Side-chain changes in a nanobody designed against the thioesterase PaaI

The target is the acyl-coenzyme A thioesterase PaaI from Pseudomonadota: MDADQIAQACAQQMFSHDNVSRTMGMEIVHMACRQSEVTMRVTAEMLNGHQTCHGGQIFSLADSAFAFACNSENESAVASACSIDFLRPAKENDVLTARAQALHQGRRVGIYIVNITNQNQELVAIFKGNSARLNQAVLPPDQRSDS

The starting nanobody, numbered sequentially along the chain, is: EVQLVESGGGLVQPGGSLRLSCAASGFTDIIAIYSWVRQAPGKGLEWIGRISSMGLTKYNPSLKSLVTISRDNSKNTLYLQMNSLRAEDTATYYCARWDYGSLPYLLDTVEGLAYWGQGTTVTVSS

The two are predicted to dock like this:
């Protein structure tokens, strides 16, 4: 498998056990090495008292996209620090897209940015995540590529 | 060469059931989103629903009770199960694949679909 195929396999493996991403209605629409693209429709259950999408829901979308990107090289990683800036409210039925990419990926530590846009391609939020590798594979041994 | 080939169309009586198949070949990405679309004679394209490579489905609300979309990843094949068919379900049924370069909000539409099969015709008639 090439690097992008590894990224897709890792994301498929992670998503199959990711109850949060699945129950929130997230969909992975693209994976590449150190990159992810994940969508989520804002449902009524996600709204705050001002009828806008709760910031925690947007954070969860960004965090999932970050996780798929930083685990995309079959090197298991966890978040060590994350921050988010909210720039525009999201409303019920908006389709949010989180696009994660690496700003830096060292041997142990990665830094990823996630841009969240709505269906009009307007920037809703910017997320930055720091990852730390655990020296473990994402894929089960039978699914790891020897090539 | 990328290809989508539908099969399983034909004549079915009202109230009957039919399962359509779509074989996908030549695509290198394992993360993919496929839709079923239909076009009744003299009508526009109608999006039926979609399925991701992870098995997540979404349906057109007006058709949700009629159809079930499934897939067999080992055969790279998609299925459209249709039940309780009516004369108004007479149409050409297409399998199509979402284009990665398209905008994600188009996932539930025909506008985001870039790769299309040739279609298979279903006729619901006594």
């Amino acid at each position: 498998m090439d690097a992008d195929q590894i990224a897709q396999a890792c994301a498929q493996q992670m998503f199959s056990h990711d109850n949060v991403s699945r129950t929130m209605g997230m969909e992975i629409v693209h994976m590449a090495c150190r990159q992810s693209e994940v969508t989520m429709r804002v449902t009524a259950e996600m709204l705050n008292g001002h009828q806008t999408c709760h910031g925690g829901q947007i954070f969860s979308l960004a965090d999932s996209a970050f996780a798929f990107a930083c685990n995309s090289e079959n090197e298991s990683a966890v978040a060590s620090a994350c921050s988010i800036d909210f720039l525009r409210p999201a409303k019920e039925n908006d389709v949010l897209t989180a696009r994660a990419q690496a700003l830096h990926q060292g041997r142990r530590v990665g830094i990823y940015i996630v841009n969240i846009t709505n269906q009009n391609q307007e920037l809703v939020a910017i997320f930055k995540g720091n990852s730390a590798r655990l020296n473990q594979a994402v894929l089960p041994p039978d699914q790891r590529s020897d090539s | 060469e990328v290809q989508l080939v539908e099969s399983g169309g034909g004549l079915v009586q009202p109230g009957g059931s039919l399962r359509l198949s779509c074989a996908a070949s030549g695509f290198t990405d394992i993360i993919a989103i496929y839709s079923w679309v239909r076009q009744a004679p003299g009508k526009g394209l109608e999006w039926i629903g979609r399925i991701s490579s992870m098995g997540l489905t979404k349906y057109n609300p007006s058709l949700k009770s009629l159809v079930t979309i499934s897939r067999d990843n080992s055969k790279n094949t998609l299925y459209l199960q249709m039940n309780s068919l009516r004369a108004e379900d007479t149409a050409t049924y297409y399998c199509a694949r979402w284009d990665y370069g398209s905008l994600p909000y188009l996932l539930d539409t025909v506008e985001g679909l870039a790769y299309w099969g040739q279609g298979t015709t279903v006729t619901v008639s006594s």

Nothing here rests on measurement, since structures and outcomes alike are computed predictions.

The first variant carries L103N in CDR3. The starting design cannot be placed reliably on the target, so Leu103 has no assignable partners. Predicted binding is greatly improved, and this variant becomes the running best. Asn103 makes no persistent contact with the target, so its contacts do not explain the gain.

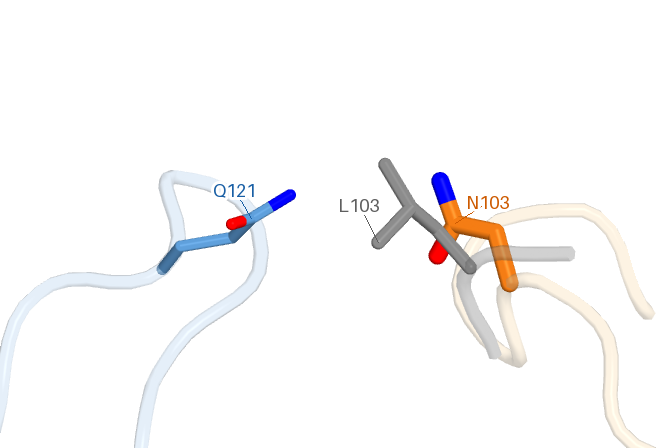
L103N, with the old side chain in gray, the new in orange and target Gln121 in blue. Each close-up shows one of several predicted models, with close polar atoms joined by dashes; some don't hold up in repeat predictions, and the text doesn't count them.

The next variant is I31Y/L56N. In CDR1, Ile31 lies against target Gln8, Ile28 and Met31 and hydrogen-bonds to Gln8 through its backbone, while Leu56 in CDR2 rests on target Glu27. The predicted effect is strongly negative, and no dependable binding geometry remains. Tyrosine may be too bulky or asparagine too polar, but the pairing cannot separate these explanations.

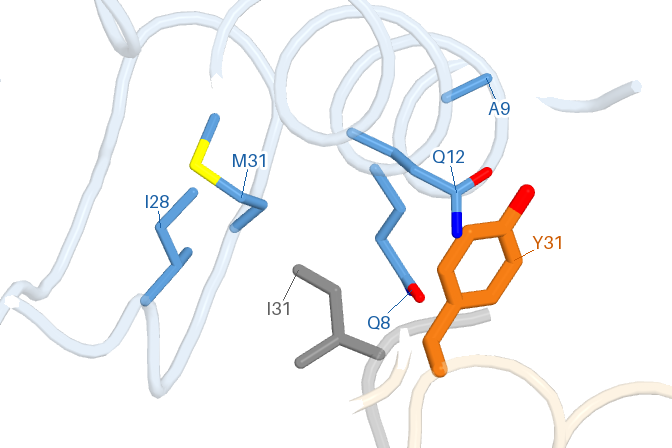
I31Y overlaid on the earlier pose, with target Gln8, Ile28 and Met31.

M54N/L56I alters CDR2, where Met54 contacts target Gln12 and Phe15 and forms a backbone hydrogen bond to Arg22, and Leu56 meets target Glu27. Predicted binding is sharply reduced, leaving the binder's placement uncertain. Losing methionine's nonpolar reach is a plausible cause, although neither change is isolated.

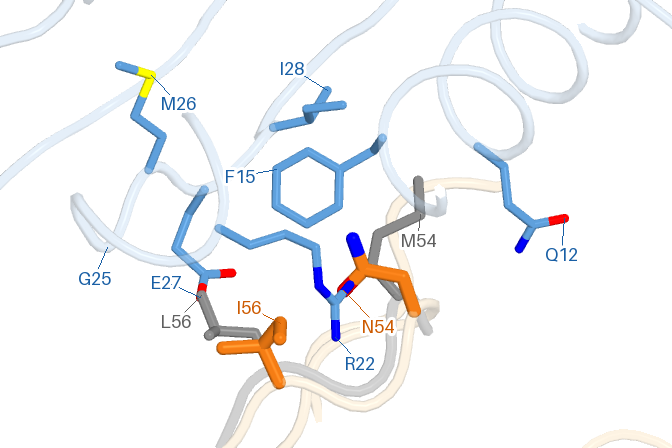
M54N/L56I overlaid on the earlier pose, with target Gln12, Phe15, Arg22 and Glu27.

K58W/Y100T replaces a CDR2 lysine near the similarly charged target Arg41, and a CDR3 tyrosine that leans on target His30 and hydrogen-bonds to the Met31 backbone. The predicted effect is large and negative, with no convincing complex. Losing the ring and hydroxyl may outweigh any relief of repulsion, or tryptophan may fit poorly.

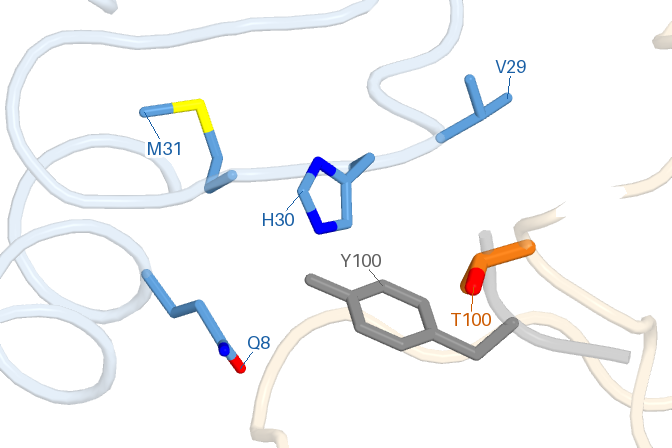
Y100T with target Val29, His30 and Met31.

Y105A removes a CDR3 ring that contacts target Gln119. Predicted binding is improved, and the change joins L103N in the running best. Ala105 touches target Val95 as well as Gln119, and binder Met54 gains contact with target Ile28. The small methyl group probably lets the loop settle closer.

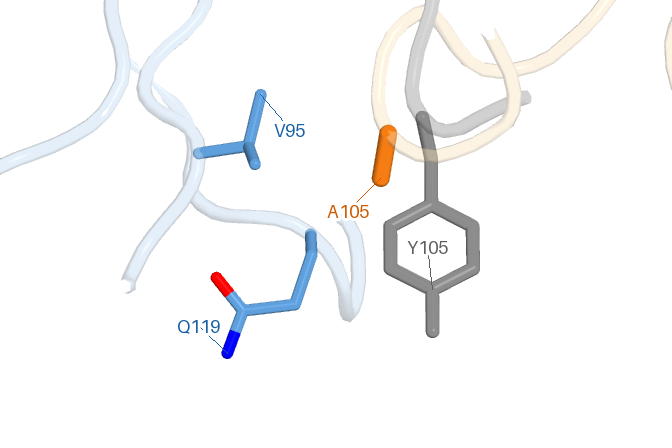
Y105A with target Val95 and Gln119.

M54N/K58R exchanges Met54, now against target Gln12, Phe15 and Ile28, together with Lys58 near target Arg41. The predicted effect is negative. Asn54 keeps only Phe15, Arg58 grazes target Gly25 and Glu27, and binder Leu56 loses the contact with target Phe15 that it has in the running best. A short amide seems unable to span methionine's patch, though arginine may contribute to the result.

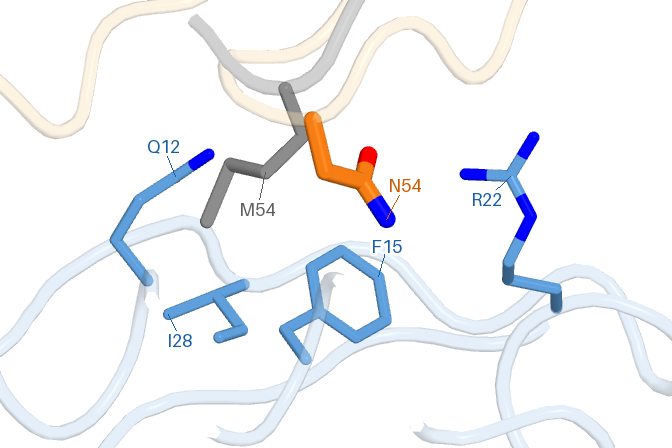
M54N with target Gln12, Phe15, Arg22 and Ile28.

In CDR1, I30N replaces a residue that sits against Gln8 and Ala9 of a target helix and bonds to Gln8 through its backbone. Predicted binding is greatly reduced. Asn30 only brushes Gln8. Binder Ile31 gains target Val29 but loses its own bond to Gln8, and binder Pro104 leaves target Thr97. The nonpolar side chain probably holds the CDR1 backbone in position for hydrogen bonding.

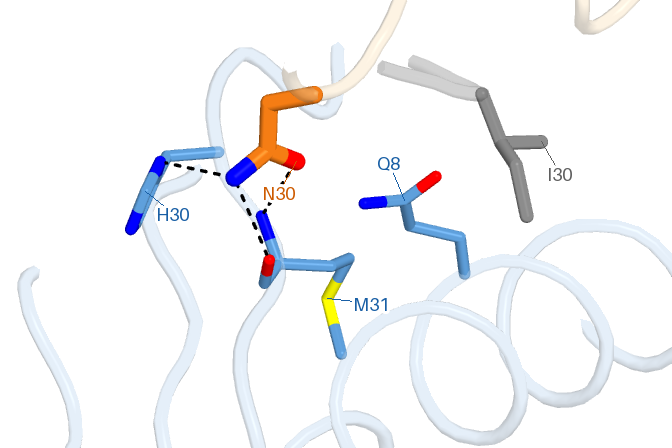
I30N, with the old binder overlaid on the new pose beside target Gln8, His30 and Met31.

D29G removes the neighboring aspartate, which hydrogen-bonds to target Gln8. This has a negative predicted effect. Gly29 scarcely reaches Gln8, and the backbone bond from binder Ile31 also disappears, although binder Ile30 picks up target Gln12. Glycine offers no side-chain acceptor and may loosen the loop.

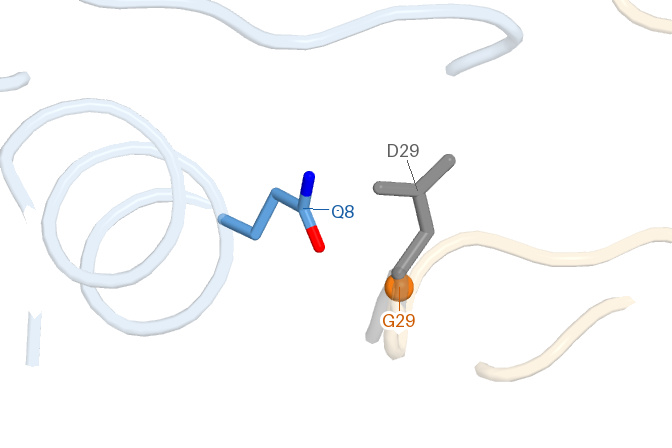
D29G with target Gln8.

R50Y/L56F places aromatic rings in CDR2, where Arg50 forms a salt bridge with target Glu27 and Leu56 touches target Phe15. Predicted binding is reduced. Tyr50 lies against Glu27 and hydrogen-bonds to it, and Phe56 reaches target Phe15 and Arg22, but binder Ile31 and Met54 lose target Met31 and Ile28, respectively. A neutral hydroxyl may substitute poorly for the charge pair, or the added bulk may displace nearby side chains.

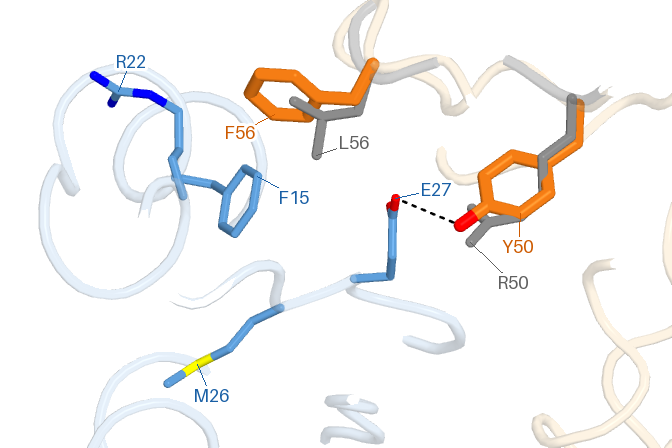
R50Y/L56F with target Phe15, Arg22 and Glu27.

I31T/I33M changes two CDR1 isoleucines, the first against target Gln8, Ile28 and Met31, the second against target Val29. The predicted effect is strongly negative, and the binder no longer adopts a reliable orientation. This stretch of target strand may favor branched, nonpolar partners, but either change could be responsible.

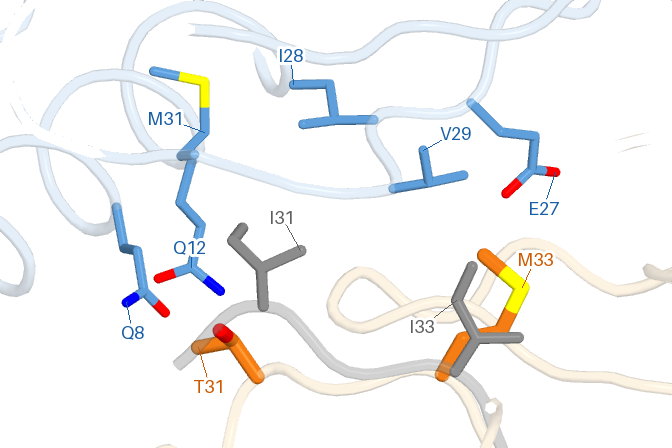
I31T/I33M overlaid on the earlier pose, with target Gln8, Ile28, Val29 and Met31.

A105D introduces a charge where alanine meets target Val95 and Gln119. Predicted binding is reduced. Asp105 keeps Gln119 and hydrogen-bonds to target Gln121 but gives up Val95, and binder Asn103 loses a bond it has acquired to the target Gln119 backbone. Gains by binder Tyr100 and Pro104 do not compensate. Given the result with tyrosine, the site appears to prefer a small, nonpolar residue.

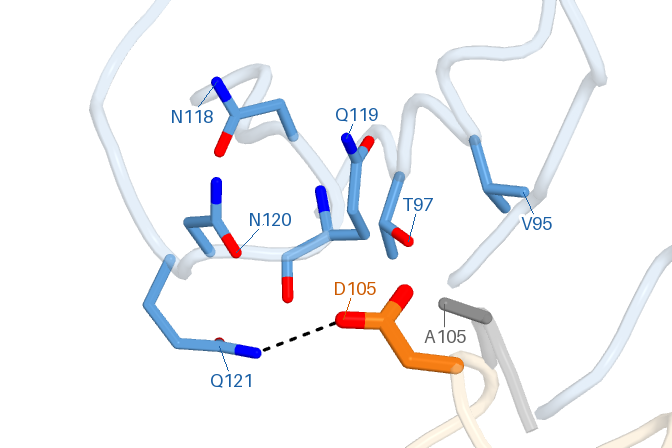
A105D with target Val95, Gln119 and Gln121.

L56I/K58R alters the leucine on target Phe15 and the lysine near target Arg41. The predicted effect is positive, and both changes enter the running best. Ile56 contacts target Glu27 as well as Phe15, whereas Arg58 still places a positive charge near Arg41. Isoleucine's branching may fit this surface better, but neither change can be credited alone. The result also points to M54N as the likelier liability in their earlier pairings.

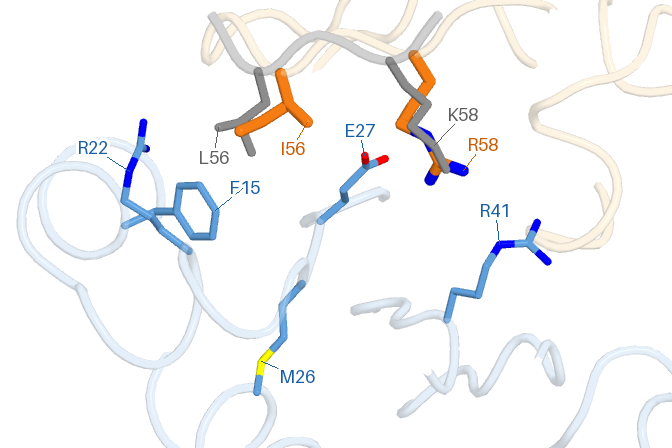
L56I/K58R with target Phe15, Glu27 and Arg41.

S53Y enlarges a CDR2 serine that only skims target Gln12. Predicted binding is reduced. Tyr53 rests more fully on Gln12, but binder Ile30 loses target Ala9, Ile31 its bond to target Gln8, and Met54 its contact with target Ile28. The ring may wedge the binder away from the helix.

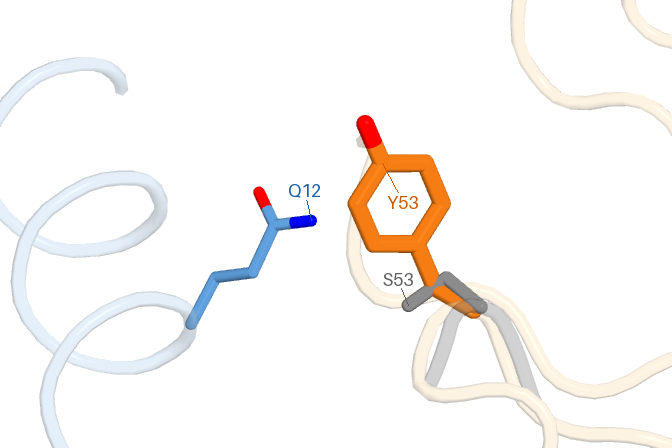
S53Y with target Gln12.

I31T now appears alone, at the residue lying among target Gln8, Ile28 and Met31. Its predicted effect is large and negative. Thr31 still touches Gln8 and Met31 but lacks the Ile28 contact and the backbone bond, while binder Ile30 and Pro104 lose target Ala9 and Thr39, respectively. Threonine is probably too small and polar to fill this space between helix and strand.

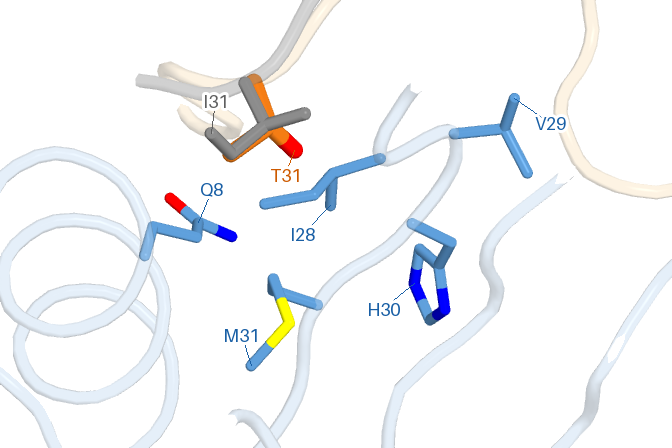
I31T with target Gln8, Ile28 and Met31.

D29G/I56L removes the aspartate bonded to target Gln8 and restores leucine where Ile56 meets target Phe15 and Glu27. Predicted binding is reduced. Leu56 retains both partners, but Gly29 hardly meets Gln8, binder Ile31 loses its bond there, and binder Ile33 leaves target Val29. The resemblance to D29G alone suggests that glycine accounts for much of the loss.

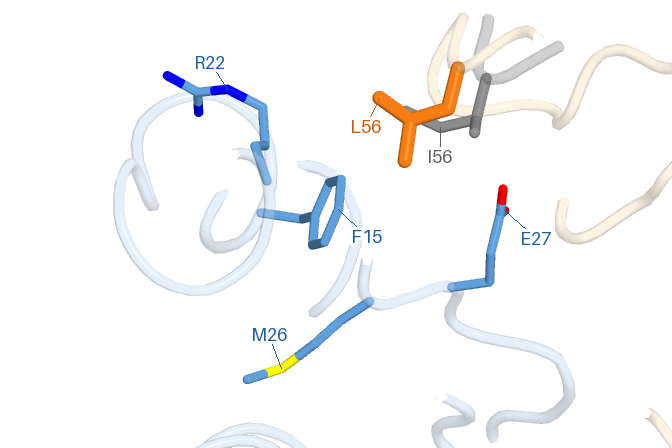
I56L with target Phe15, Arg22 and Glu27.

N103D turns the amide of Asn103, which hydrogen-bonds to the target Gln119 backbone, into a carboxylate. The predicted effect is negative. Asp103 bonds to target Gln121 instead, and binder Pro104 trades target Thr39 for Val29 and Glu37. Aspartate's side chain cannot donate a hydrogen bond, which may shift the loop. Since leucine also fares worse than asparagine, a neutral polar group seems preferred.

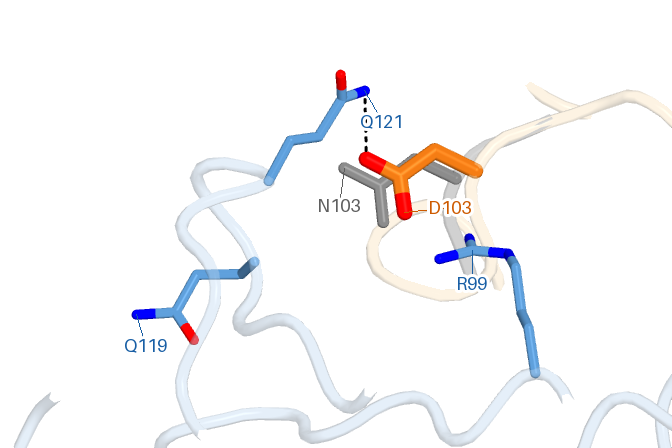
N103D with target Arg99, Gln119 and Gln121.

P104V replaces the CDR3 proline lying on the target strand residues Thr39 and Thr97. Predicted binding is sharply reduced. Val104 contacts target Val29 and Thr39, and binder Tyr100 gains a hydrogen bond to target His30. However, binder Ala105 loses target Val95 and Gln119, and binder Ile33 loses target Val29. Proline's ring likely fixes a turn that positions the adjoining alanine.

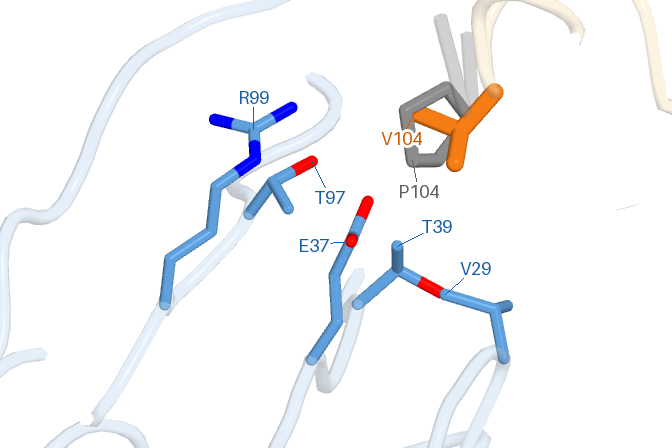
P104V with target Val29, Thr39 and Thr97.

S53Q/M54L changes the serine at the edge of target Gln12 and the methionine spanning target Gln12, Phe15 and Ile28. A strongly negative predicted effect follows. Gln53 remains in marginal contact, Leu54 keeps Gln12 and Phe15 but misses Ile28, and binder Pro104 loses target Thr39. Leucine, like asparagine, may lack the necessary reach, although extra bulk at position 53 could also matter.

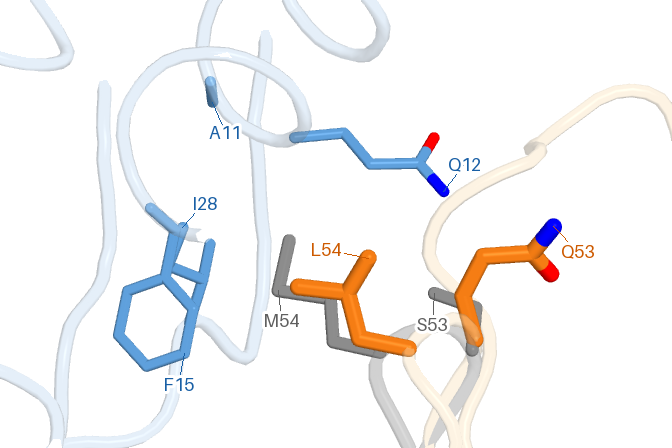
S53Q/M54L with target Gln12, Phe15 and Ile28.

The best design overall carries L56I/K58R/L103N/Y105A. Its predicted binding is greatly improved over the start, and its interface is modelled with moderate confidence. Its sequence is: EVQLVESGGGLVQPGGSLRLSCAASGFTDIIAIYSWVRQAPGKGLEWIGRISSMGITRYNPSLKSLVTISRDNSKNTLYLQMNSLRAEDTATYYCARWDYGSNPALLDTVEGLAYWGQGTTVTVSS

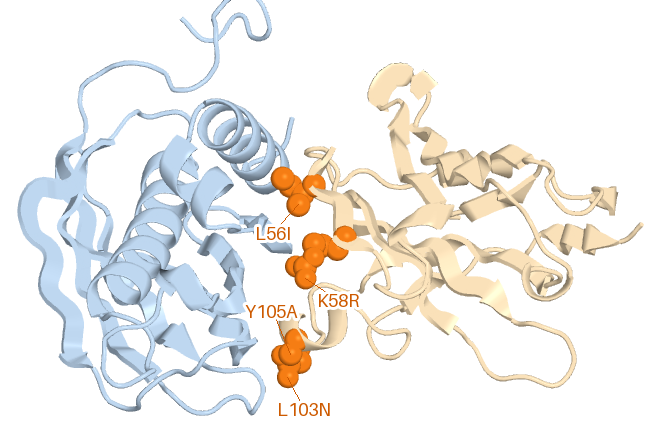
The final complex, with the target in pale blue, the binder in pale orange and side chains that differ from the start as orange spheres.

The predictions favor a binder whose CDR1 grips target Gln8 through an acceptor at Asp29 and the backbones of Ile30 and Ile31, with nonpolar side chains at positions 30, 31 and 33 covering target Ala9, Ile28, Val29 and Met31. In CDR2 they favor a small residue at position 53. On the weaker evidence of paired changes, they also favor Arg50 opposite target Glu27, a long, flexible Met54 reaching target Phe15 and Ile28, and Ile56 together with Arg58.

In CDR3 the preference is for a neutral amide at 103, proline at 104 and a small nonpolar residue at 105, probably with Tyr100 kept against target His30. The changes to avoid are polar replacements for Ile30 or Ile31, glycine at 29, bulk at 53, shorter side chains at 54, loss of Pro104, and negative charge at 103 or 105, even where the new residue makes a contact of its own.